# Fitting a minibinder to an exposed methionine and isoleucine on an archaeal redox protein

The site on redox-active disulfide protein 2, from a Heimdallarchaeota archaeon, posed a problem of mixed chemistry. A short helix presented the nonpolar side chains of Met42, Ala43, Val45 and Ile46 and ended in the polar Gln47. Beside it ran a loop of mostly small residues, Gly49, Ile50, Ser51, Ala52 and Thr53, while Pro10 and Cys12 lay on another loop. A binder had to cover the oily patch while accommodating the polar groups next to it.

Target sequence: MIKEIEVFGPGCAKCKALKKSAEEAVEKLGWTHVKILYNTDMADVIQRGISATPALAVDGKVVLSGRYLPVNKLVALLQESE

Starting binder, 72 residues: SDEEVEALVKIFGEAAVRILYEAAKAGDKEFVESLIDFMFKNVKSEEERRKLERFARRIERMLREVEERGEG

The predicted pose of the binder on its target:
């Protein structure tokens, strides 16, 4: 069971858009206990090996980097990660 | 120079320097700027700062070269 989704980036417009898409995707899926985190700490980004932002991790595993996804595609991605 | 890169690897690690090069090659200006800003906040000496300044100019040239290829 997925417990958290973490969005990484420097706080740019695309990073904020991905965070919003993640919130909407979780709502569409009915995952009321999933925590959505927004991490702008570059030390953490470097530690994770993220070389393109925005990025998204599911329970600590990066599954998307360097692009935004609209809500419907993000729903599909999250269901594959379940 | 190689001396600049070695100094930055000692301060920030090989991974951080590699990630910065990868971001620059991809033309990801916002990420590059964020990484460079992070590095400037974490250097401790004027010597380290000057090495980082020279390195940052090299990264900026890489970003311009990627832009000039016209692919975005």
């Amino acid at each position: 069971m997925i417990k958290e989704i973490e969005v990484f980036g420097p706080g740019c417009a695309k990073c904020k858009a991905l965070k919003k898409s993640a919130e909407e995707a979780v709502e569409k899926l009915g995952w009321t206990h999933v925590k959505i985190l927004y991490n702008t700490d570059m030390a953490d980004v470097i530690q994770r090996g993220i070389s393109a932002t925005p990025a998204l991790a599911v329970d600590g595993k990066v599954v998307l980097s360097g692009r935004y996804l609209p809500v419907n595609k993000l729903v599909a991605l999250l269901q594959e990660s379940e | 120079s190689d001396e600049e890169v070695e100094a930055l690897v000692k301060i920030f690690g090989e991974a951080a320097v590699r990630i910065l090069y990868e971001a620059a090659k991809a033309g990801d200006k916002e990420f590059v700027e964020s990484l460079i800003d992070f590095m400037f906040k974490n250097v401790k000496s004027e010597e380290e700062r000057r090495k980082l300044e020279r390195f940052a100019r090299r990264i900026e040239r890489m970003l311009r070269e990627v832009e000039e290829r016209g692919e975005g």

The starting minibinder met the target with two helices. From helix 2, Ala16 rested on target Ile46, Ile19 lay along Gly49, Ile50 and Ser51, and Glu22 hydrogen-bonded to Ser51. From helix 3, Phe31, Ser34, Leu35 and Phe38 surrounded target Met42, with Leu35 and Phe38 also reaching Ile46.

Every structure here was predicted, and every verdict on binding was computed from those predictions without any measurement. A script chose the mutations, all in the binder, and each candidate was built on and compared with the incumbent, the best design up to that point.

## 1. I19D/F38Y

I19D/F38Y was inferior to the starting design by the score. The candidate could not be placed reliably on the target, so its contacts were unknown. Binder Ile19 had covered the target's Gly49 to Ser51 stretch, and Phe38 had lain against Met42, Ala43 and Ile46. Aspartate at 19 put a charge where a hydrocarbon had been, a plausible cost if it had to shed water, but this pair alone could not separate the two mutations.

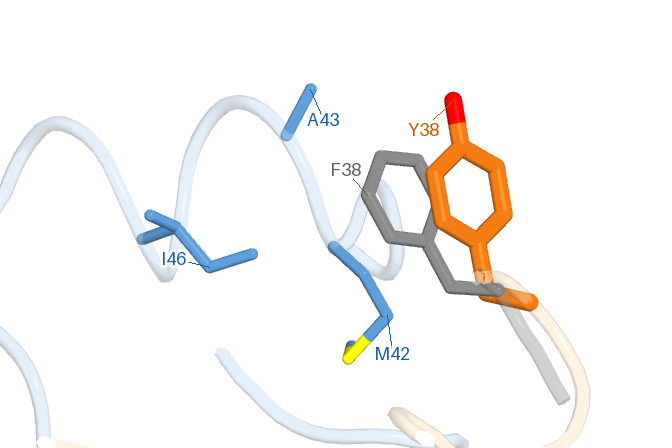
F38Y laid onto the earlier design's pose beside target Met42, Ala43 and Ile46, with the old side chain gray, the new one orange and target residues blue. Each close-up shows one of several predicted models, with close polar atoms joined by dashes; the discussion ignores those that don't recur across predictions.

## 2. F38Y

On its own, F38Y proved far superior by the score and became the incumbent. Tyr38, on helix 3, touched the same target residues as the phenylalanine: Met42, Ala43 and Ile46. Tyrosine keeps the ring and adds a hydroxyl, which might suit the edge of a nonpolar patch, but no new hydrogen bond to the target appeared and the contacts did not explain the gain. The result also pointed to I19D as the liability in candidate 1.

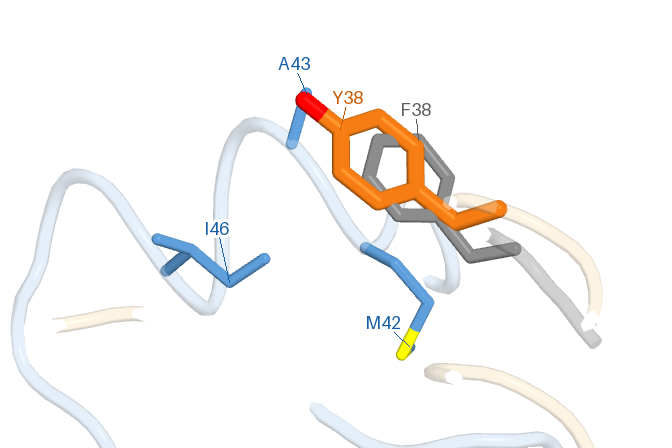
F38Y with target Met42, Ala43 and Ile46.

## 3. A23T/E30F

The score put A23T/E30F far below the incumbent, and no dependable binding arrangement emerged. Ala23 on helix 2 had only grazed target Ser51, while Glu30 on helix 3 had leaned on target Cys12. A branched threonine may have crowded the Ser51 loop, or an aromatic ring may have fitted poorly in place of the flexible acid. Either could have been responsible.

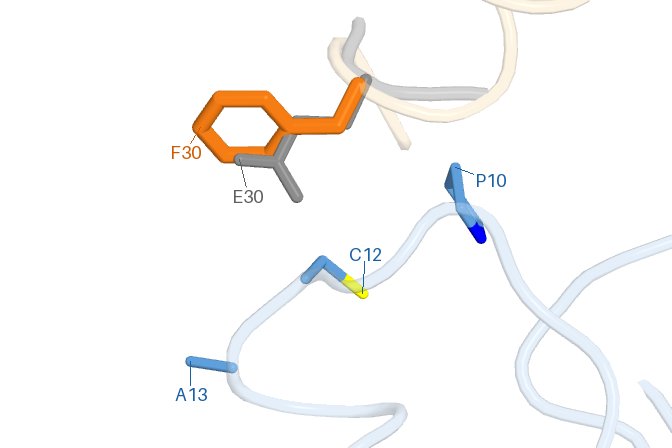
E30F near target Pro10, Cys12 and Ala13.

## 4. E4D/A15R

E4D/A15R was superior by the score and took over as incumbent, with Tyr38 retained. Position 4, on helix 1, had no lasting contact with the target as either acid. Ala15 on helix 2 had none either, but Arg15 lay against target Ile46 and hydrogen-bonded to the backbone of Gln47.

Arginine can run its hydrocarbon stem over a nonpolar residue and donate hydrogen bonds from its tip, and the end of a helix offers free carbonyls to accept them. That made A15R the likelier source of the gain, although it was not tested alone.

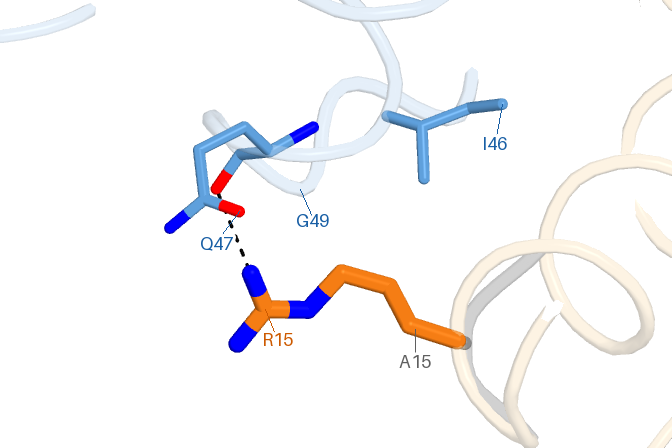
A15R with target Ile46, Gln47 and Gly49.

## 5. I19V/F31L/E68A

With I19V/F31L/E68A came a candidate superior by the score, and all three mutations were carried forward. In the incumbent, Ile19 had touched target Ile46, Gly49, Ile50 and Ser51; valine kept only Gly49 and Ser51. Phe31 had spanned Met42, Val45, Ser51, Ala52 and Thr53; leucine kept Met42, Ser51 and Thr53. Position 68, on helix 4, made no regular contact before or after.

Elsewhere, binder Asp28, in the loop between helices 2 and 3, gained a hydrogen bond to the backbone of target Thr53. Arg15 now also packed against Gln47, while Glu22 largely withdrew from Ser51. Smaller nonpolar side chains may have let the binder settle into these new contacts, though no single mutation could be credited.

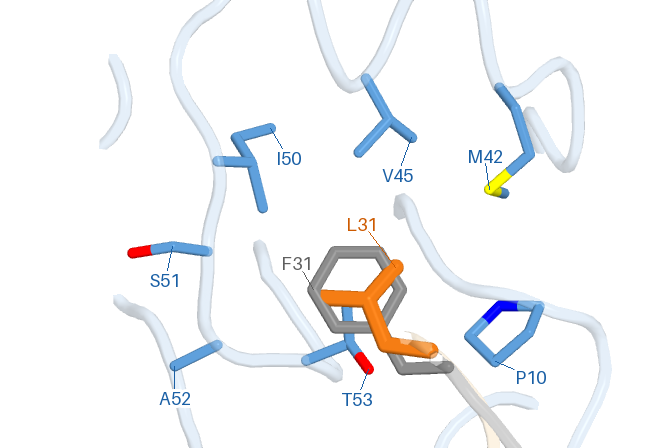
F31L among target residues including Met42, Val45, Ser51, Ala52 and Thr53.

## 6. L8A/E30D

L8A/E30D scored about level with the incumbent and was not adopted. Position 8 on helix 1 stayed clear of the target as leucine or alanine. Asp30 rested on target Cys12 as Glu30 had, suggesting that this contact did not need the longer acid.

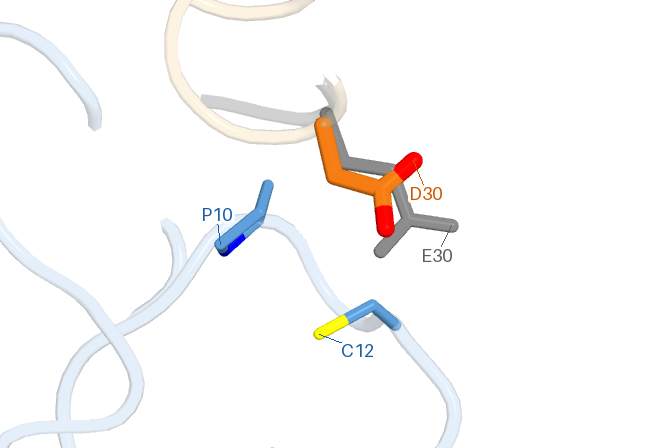
E30D beside target Pro10 and Cys12.

## 7. E22D/K29R

The score hardly distinguished E22D/K29R from the incumbent, which stayed. Glutamate and aspartate at 22 both merely brushed target Ser51, and neither lysine nor arginine at 29, on helix 3, engaged the target consistently. Both mutations preserved charge at positions with little apparent role in the interface.

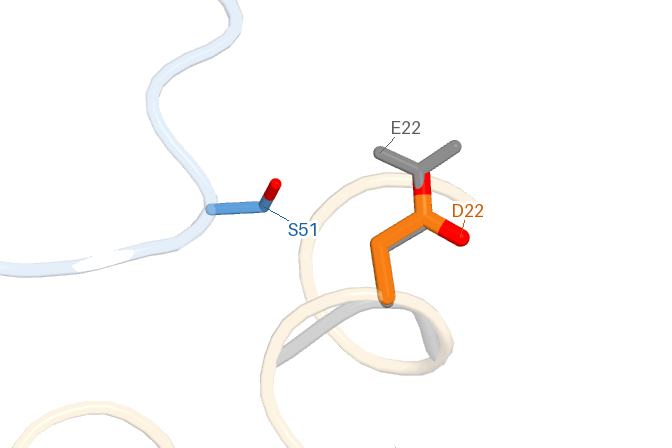
E22D near target Ser51.

## 8. V19Y

V19Y was far inferior by the score. Val19 had fitted against target Gly49 and Ser51, whereas the tyrosine candidate had no trustworthy placement. Glycine lacks a side chain, so residue 19 faced the loop's backbone, which probably left no room for a large ring. Together with the aspartate result, this suggested that the position needed a compact, nonpolar residue.

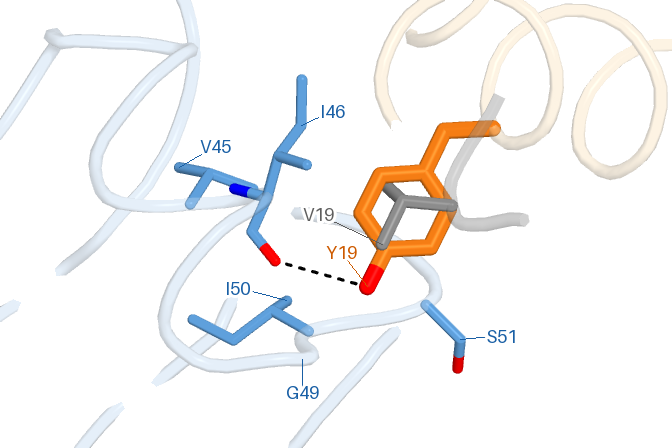
V19Y with target Val45, Ile46, Gly49, Ile50 and Ser51.

## 9. E30V/L35P/Y38F

E30V/L35P/Y38F fell far short of the incumbent by the score, and its position on the target was uncertain. All three mutations struck helix 3, where Glu30 had touched target Cys12, Leu35 had covered Met42 and Ile46, and Tyr38 had covered both of those plus Ala43. Proline lacks the amide hydrogen that a helix needs and may have distorted this one. Y38F also undid an earlier gain, so the loss could not be pinned on proline alone, and the valine's part was unknown.

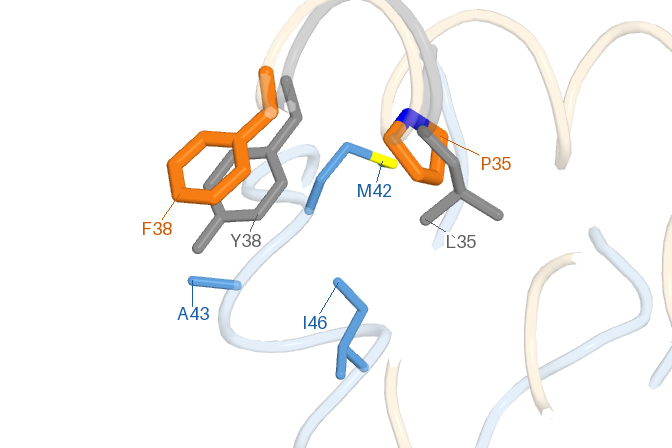
Y38F and L35P laid onto the earlier design's pose beside target Met42, Ala43 and Ile46.

## 10. A16L/Y38I

By the score, A16L/Y38I was far inferior. Leu16 still touched target Ile46, as alanine had, but Ile38 reached only Met42, giving up the tyrosine's contacts with Ala43 and Ile46. Binder Leu31 also lost Met42. Isoleucine probably could not span the patch as a ring did, and the larger residue at 16 may have pushed the target helix away. Both new residues were hydrophobic, so shape seemed to matter as well as nonpolar character.

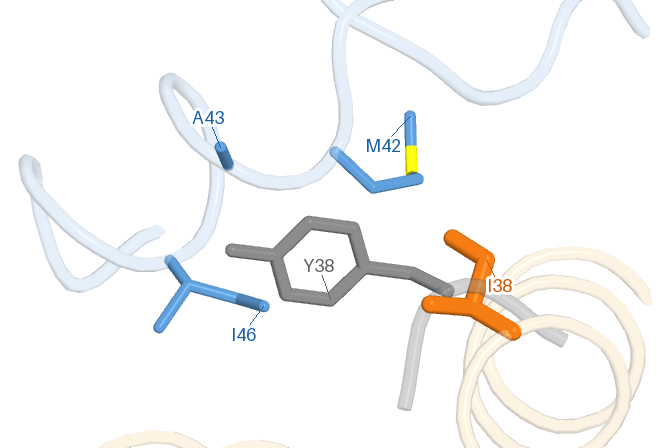
Y38I with target Met42, Ala43 and Ile46.

## 11. V19Y/E22Q/E30F

The combination V19Y/E22Q/E30F was also far inferior by the score and yielded no credible complex. It replaced Val19 against target Gly49 and Ser51, Glu22 at the fringe of Ser51, and Glu30 against Cys12. Because V19Y had caused a large drop by itself, it was enough to account for this one, and little could be learned about the other two mutations.

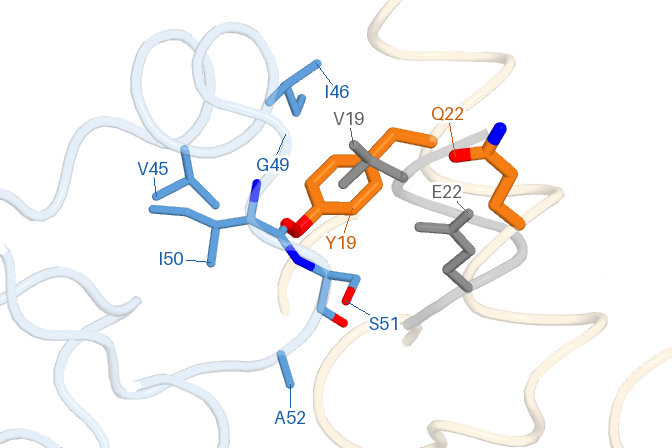
V19Y and E22Q beside target Val45, Ile46 and the loop from Gly49 to Ala52.

## 12. E6R

E6R left the score essentially unchanged, and the incumbent stood. Neither side chain at this helix 1 position held any contact with the target, which probably explained why even a charge reversal went unnoticed.

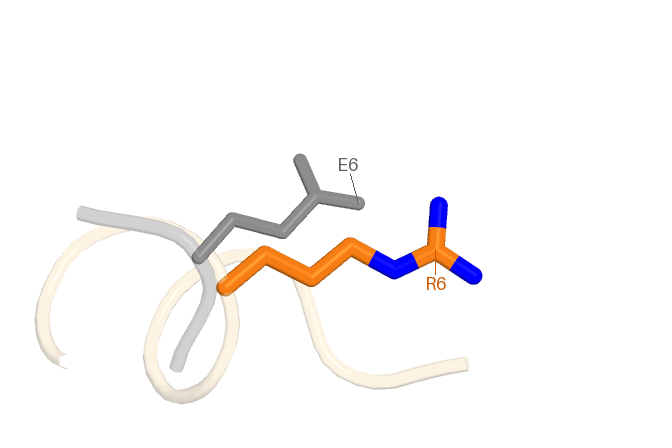
E6R, with no target residue close enough to be drawn.

## 13. E30D/S34A

E30D/S34A was comparable to the incumbent by the score and was set aside. Asp30 kept the contact with target Cys12, and Ala34 touched Met42 just as Ser34 had. Alanine generally suits a helix and a nonpolar neighbor, but here the pair brought no new partners and no clear advantage.

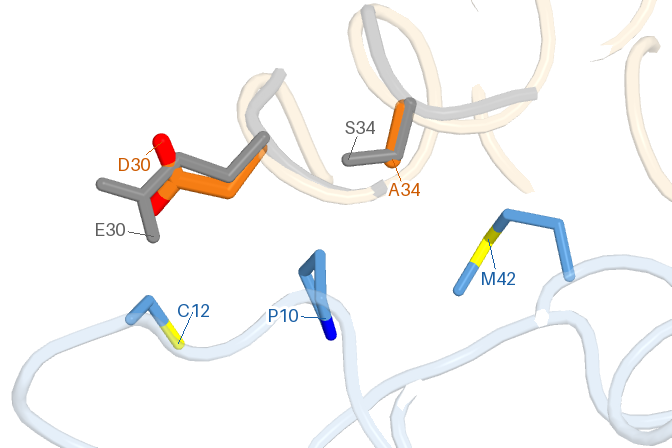
E30D and S34A with target Pro10, Cys12 and Met42.

## 14. A16S/V19A/E22L

The score ranked A16S/V19A/E22L far inferior, and the prediction could not seat it with confidence. Along helix 2, Ala16 had met target Ile46, Val19 had met Gly49 and Ser51, and Glu22 had skimmed Ser51. Serine brought a hydroxyl to a nonpolar contact, alanine may have left a gap against the loop, and leucine removed a charge from the rim. Thinner nonpolar packing was a reasonable explanation, but the three effects were not separated.

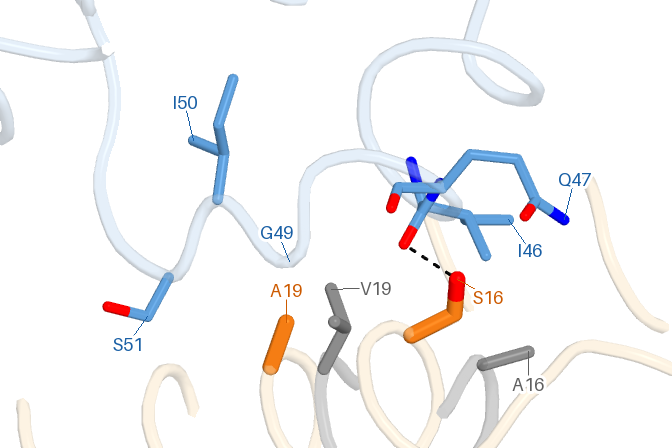
V19A and A16S with target Ile46, Gln47, Gly49, Ile50 and Ser51.

## 15. S34A

Taken alone, S34A roughly tied with the incumbent by the score, so Ser34 remained. Both small side chains lay against target Met42. In agreement with candidate 13, the serine hydroxyl appeared dispensable.

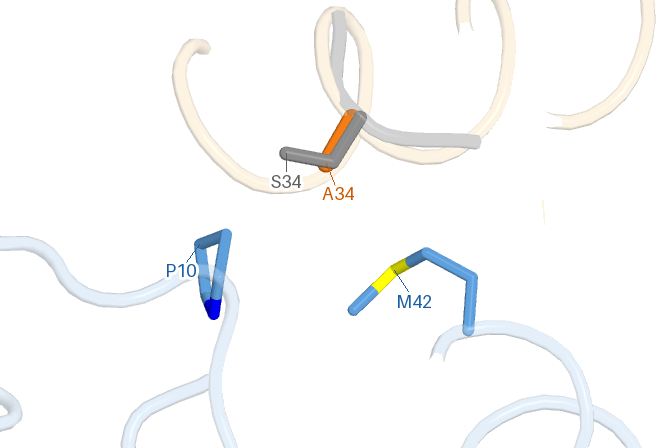
S34A beside target Pro10 and Met42.

## 16. A23V

A23V turned out far inferior by the score. Valine made a real contact with target Ser51, which alanine had only grazed, but binder Val19 and Leu31 both lost their contacts with that serine. The added bulk seemed to act as a wedge, gaining one contact at its neighbors' expense. The similarly branched threonine in candidate 3 may have done the same.

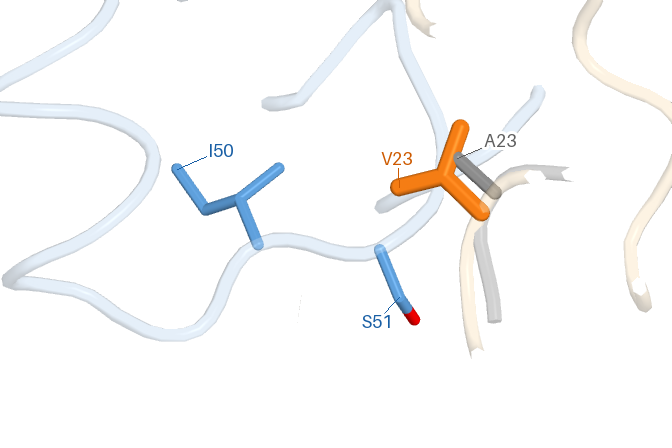
A23V against target Ile50 and Ser51.

## 17. A26N/M39Q

For A26N/M39Q the score was about the same as the incumbent's, and neither mutation was kept. Ala26 on helix 2 had scarcely reached target Ser51, whereas Asn26 hydrogen-bonded to its backbone. Position 39 on helix 3 had no persistent target contact in either form. The new bond may only have replaced one with water, or M39Q may have offset a benefit.

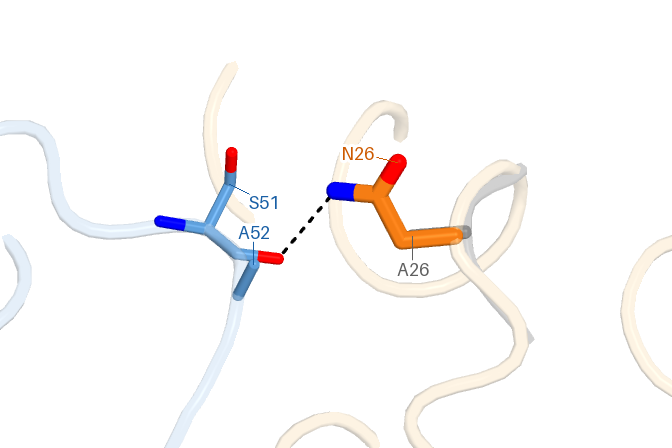
A26N with target Ser51 and Ala52.

## 18. E22D

The single mutation E22D made no appreciable difference to the score, and Glu22 was retained. Either acid made only glancing contact with target Ser51. As in candidate 7, side-chain length seemed unimportant here, despite the hydrogen bond that Glu22 had made in the starting design.

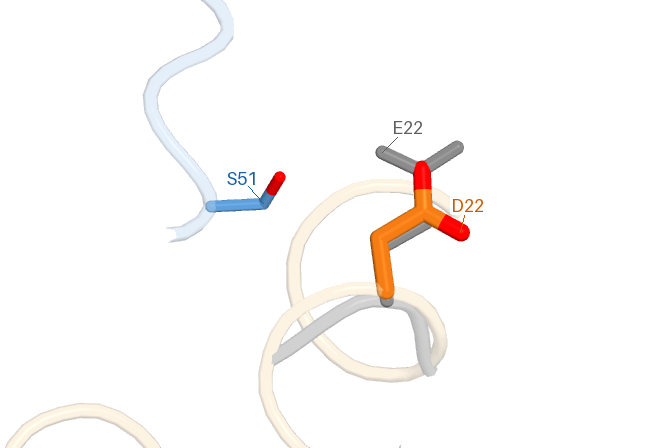
E22D alongside target Ser51.

## 19. R15Q/A16F

R15Q/A16F was far inferior to the incumbent by the score. Arg15 had packed on target Ile46 and Gln47 and bonded to the Gln47 backbone; glutamine made only a hydrogen bond to the backbone of Ile46. Phe16 still touched Ile46, but binder Tyr38 lost that residue and Leu31 lost Met42.

Leu31 had also left Met42 in the candidate carrying A16L, which suggested that bulk at 16 pried helix 3 from the patch. Both enlargements came with a second mutation, however, and here the loss of arginine could have mattered as much.

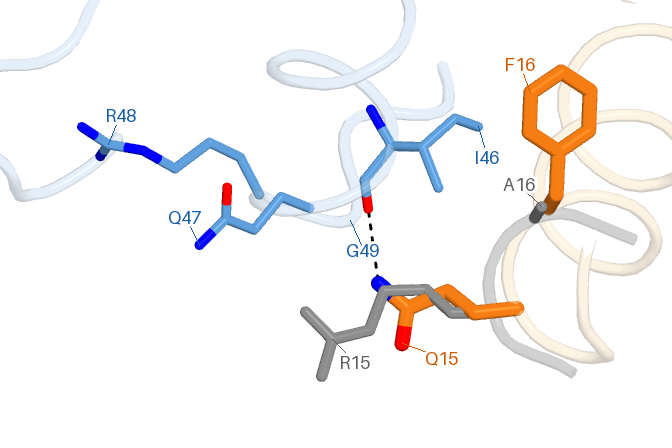
R15Q and A16F with target Ile46, Gln47, Arg48 and Gly49.

## What the target wanted

The best design overall was candidate 5, which carried E4D/A15R/I19V/F31L/Y38F's reverse, F38Y, and E68A relative to the start. It was far superior to the starting design by the score, and its interface was predicted with confidence.

Final binder: SDEDVEALVKIFGERAVRVLYEAAKAGDKELVESLIDYMFKNVKSEEERRKLERFARRIERMLREVEARGEG

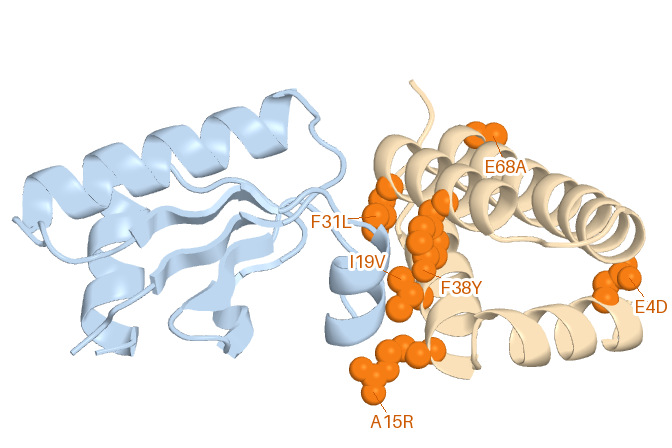
The whole final complex, with the target pale blue, the binder pale orange and the side chains that differ from the start as orange spheres.

The predictions favored broad nonpolar cover for target Met42, Ala43 and Ile46. Tyrosine at binder position 38 spanned all three and gave the only gain traced to a single mutation. Leu31 and Leu35 supported it, with alanine at 16 against Ile46 and either serine or alanine at 34 against Met42. Along the target's Gly49 to Ser51 loop, the predictions favored compact side chains: valine at 19, where isoleucine had also served, and alanine at 23.

At the rim, the favored design had Arg15 reaching the backbone of target Gln47, Asp28 hydrogen-bonding to Thr53, and an acid at 30 beside Cys12, where aspartate did about as well as glutamate. The mutations at binder positions 6, 8, 22 (to aspartate), 26, 29 and 39 appeared in candidates that scored level with the incumbent.

The predictions argued most clearly against a ring or an acid at 19 and against valine at 23. Evidence from combined mutations also counted against enlarging position 16, thinning the packing at 16 and 19, placing nonpolar residues at 30, putting proline in helix 3, and giving up Arg15 or the ring at 38. Extra bulk was expected to help little where it displaced the contacts around it.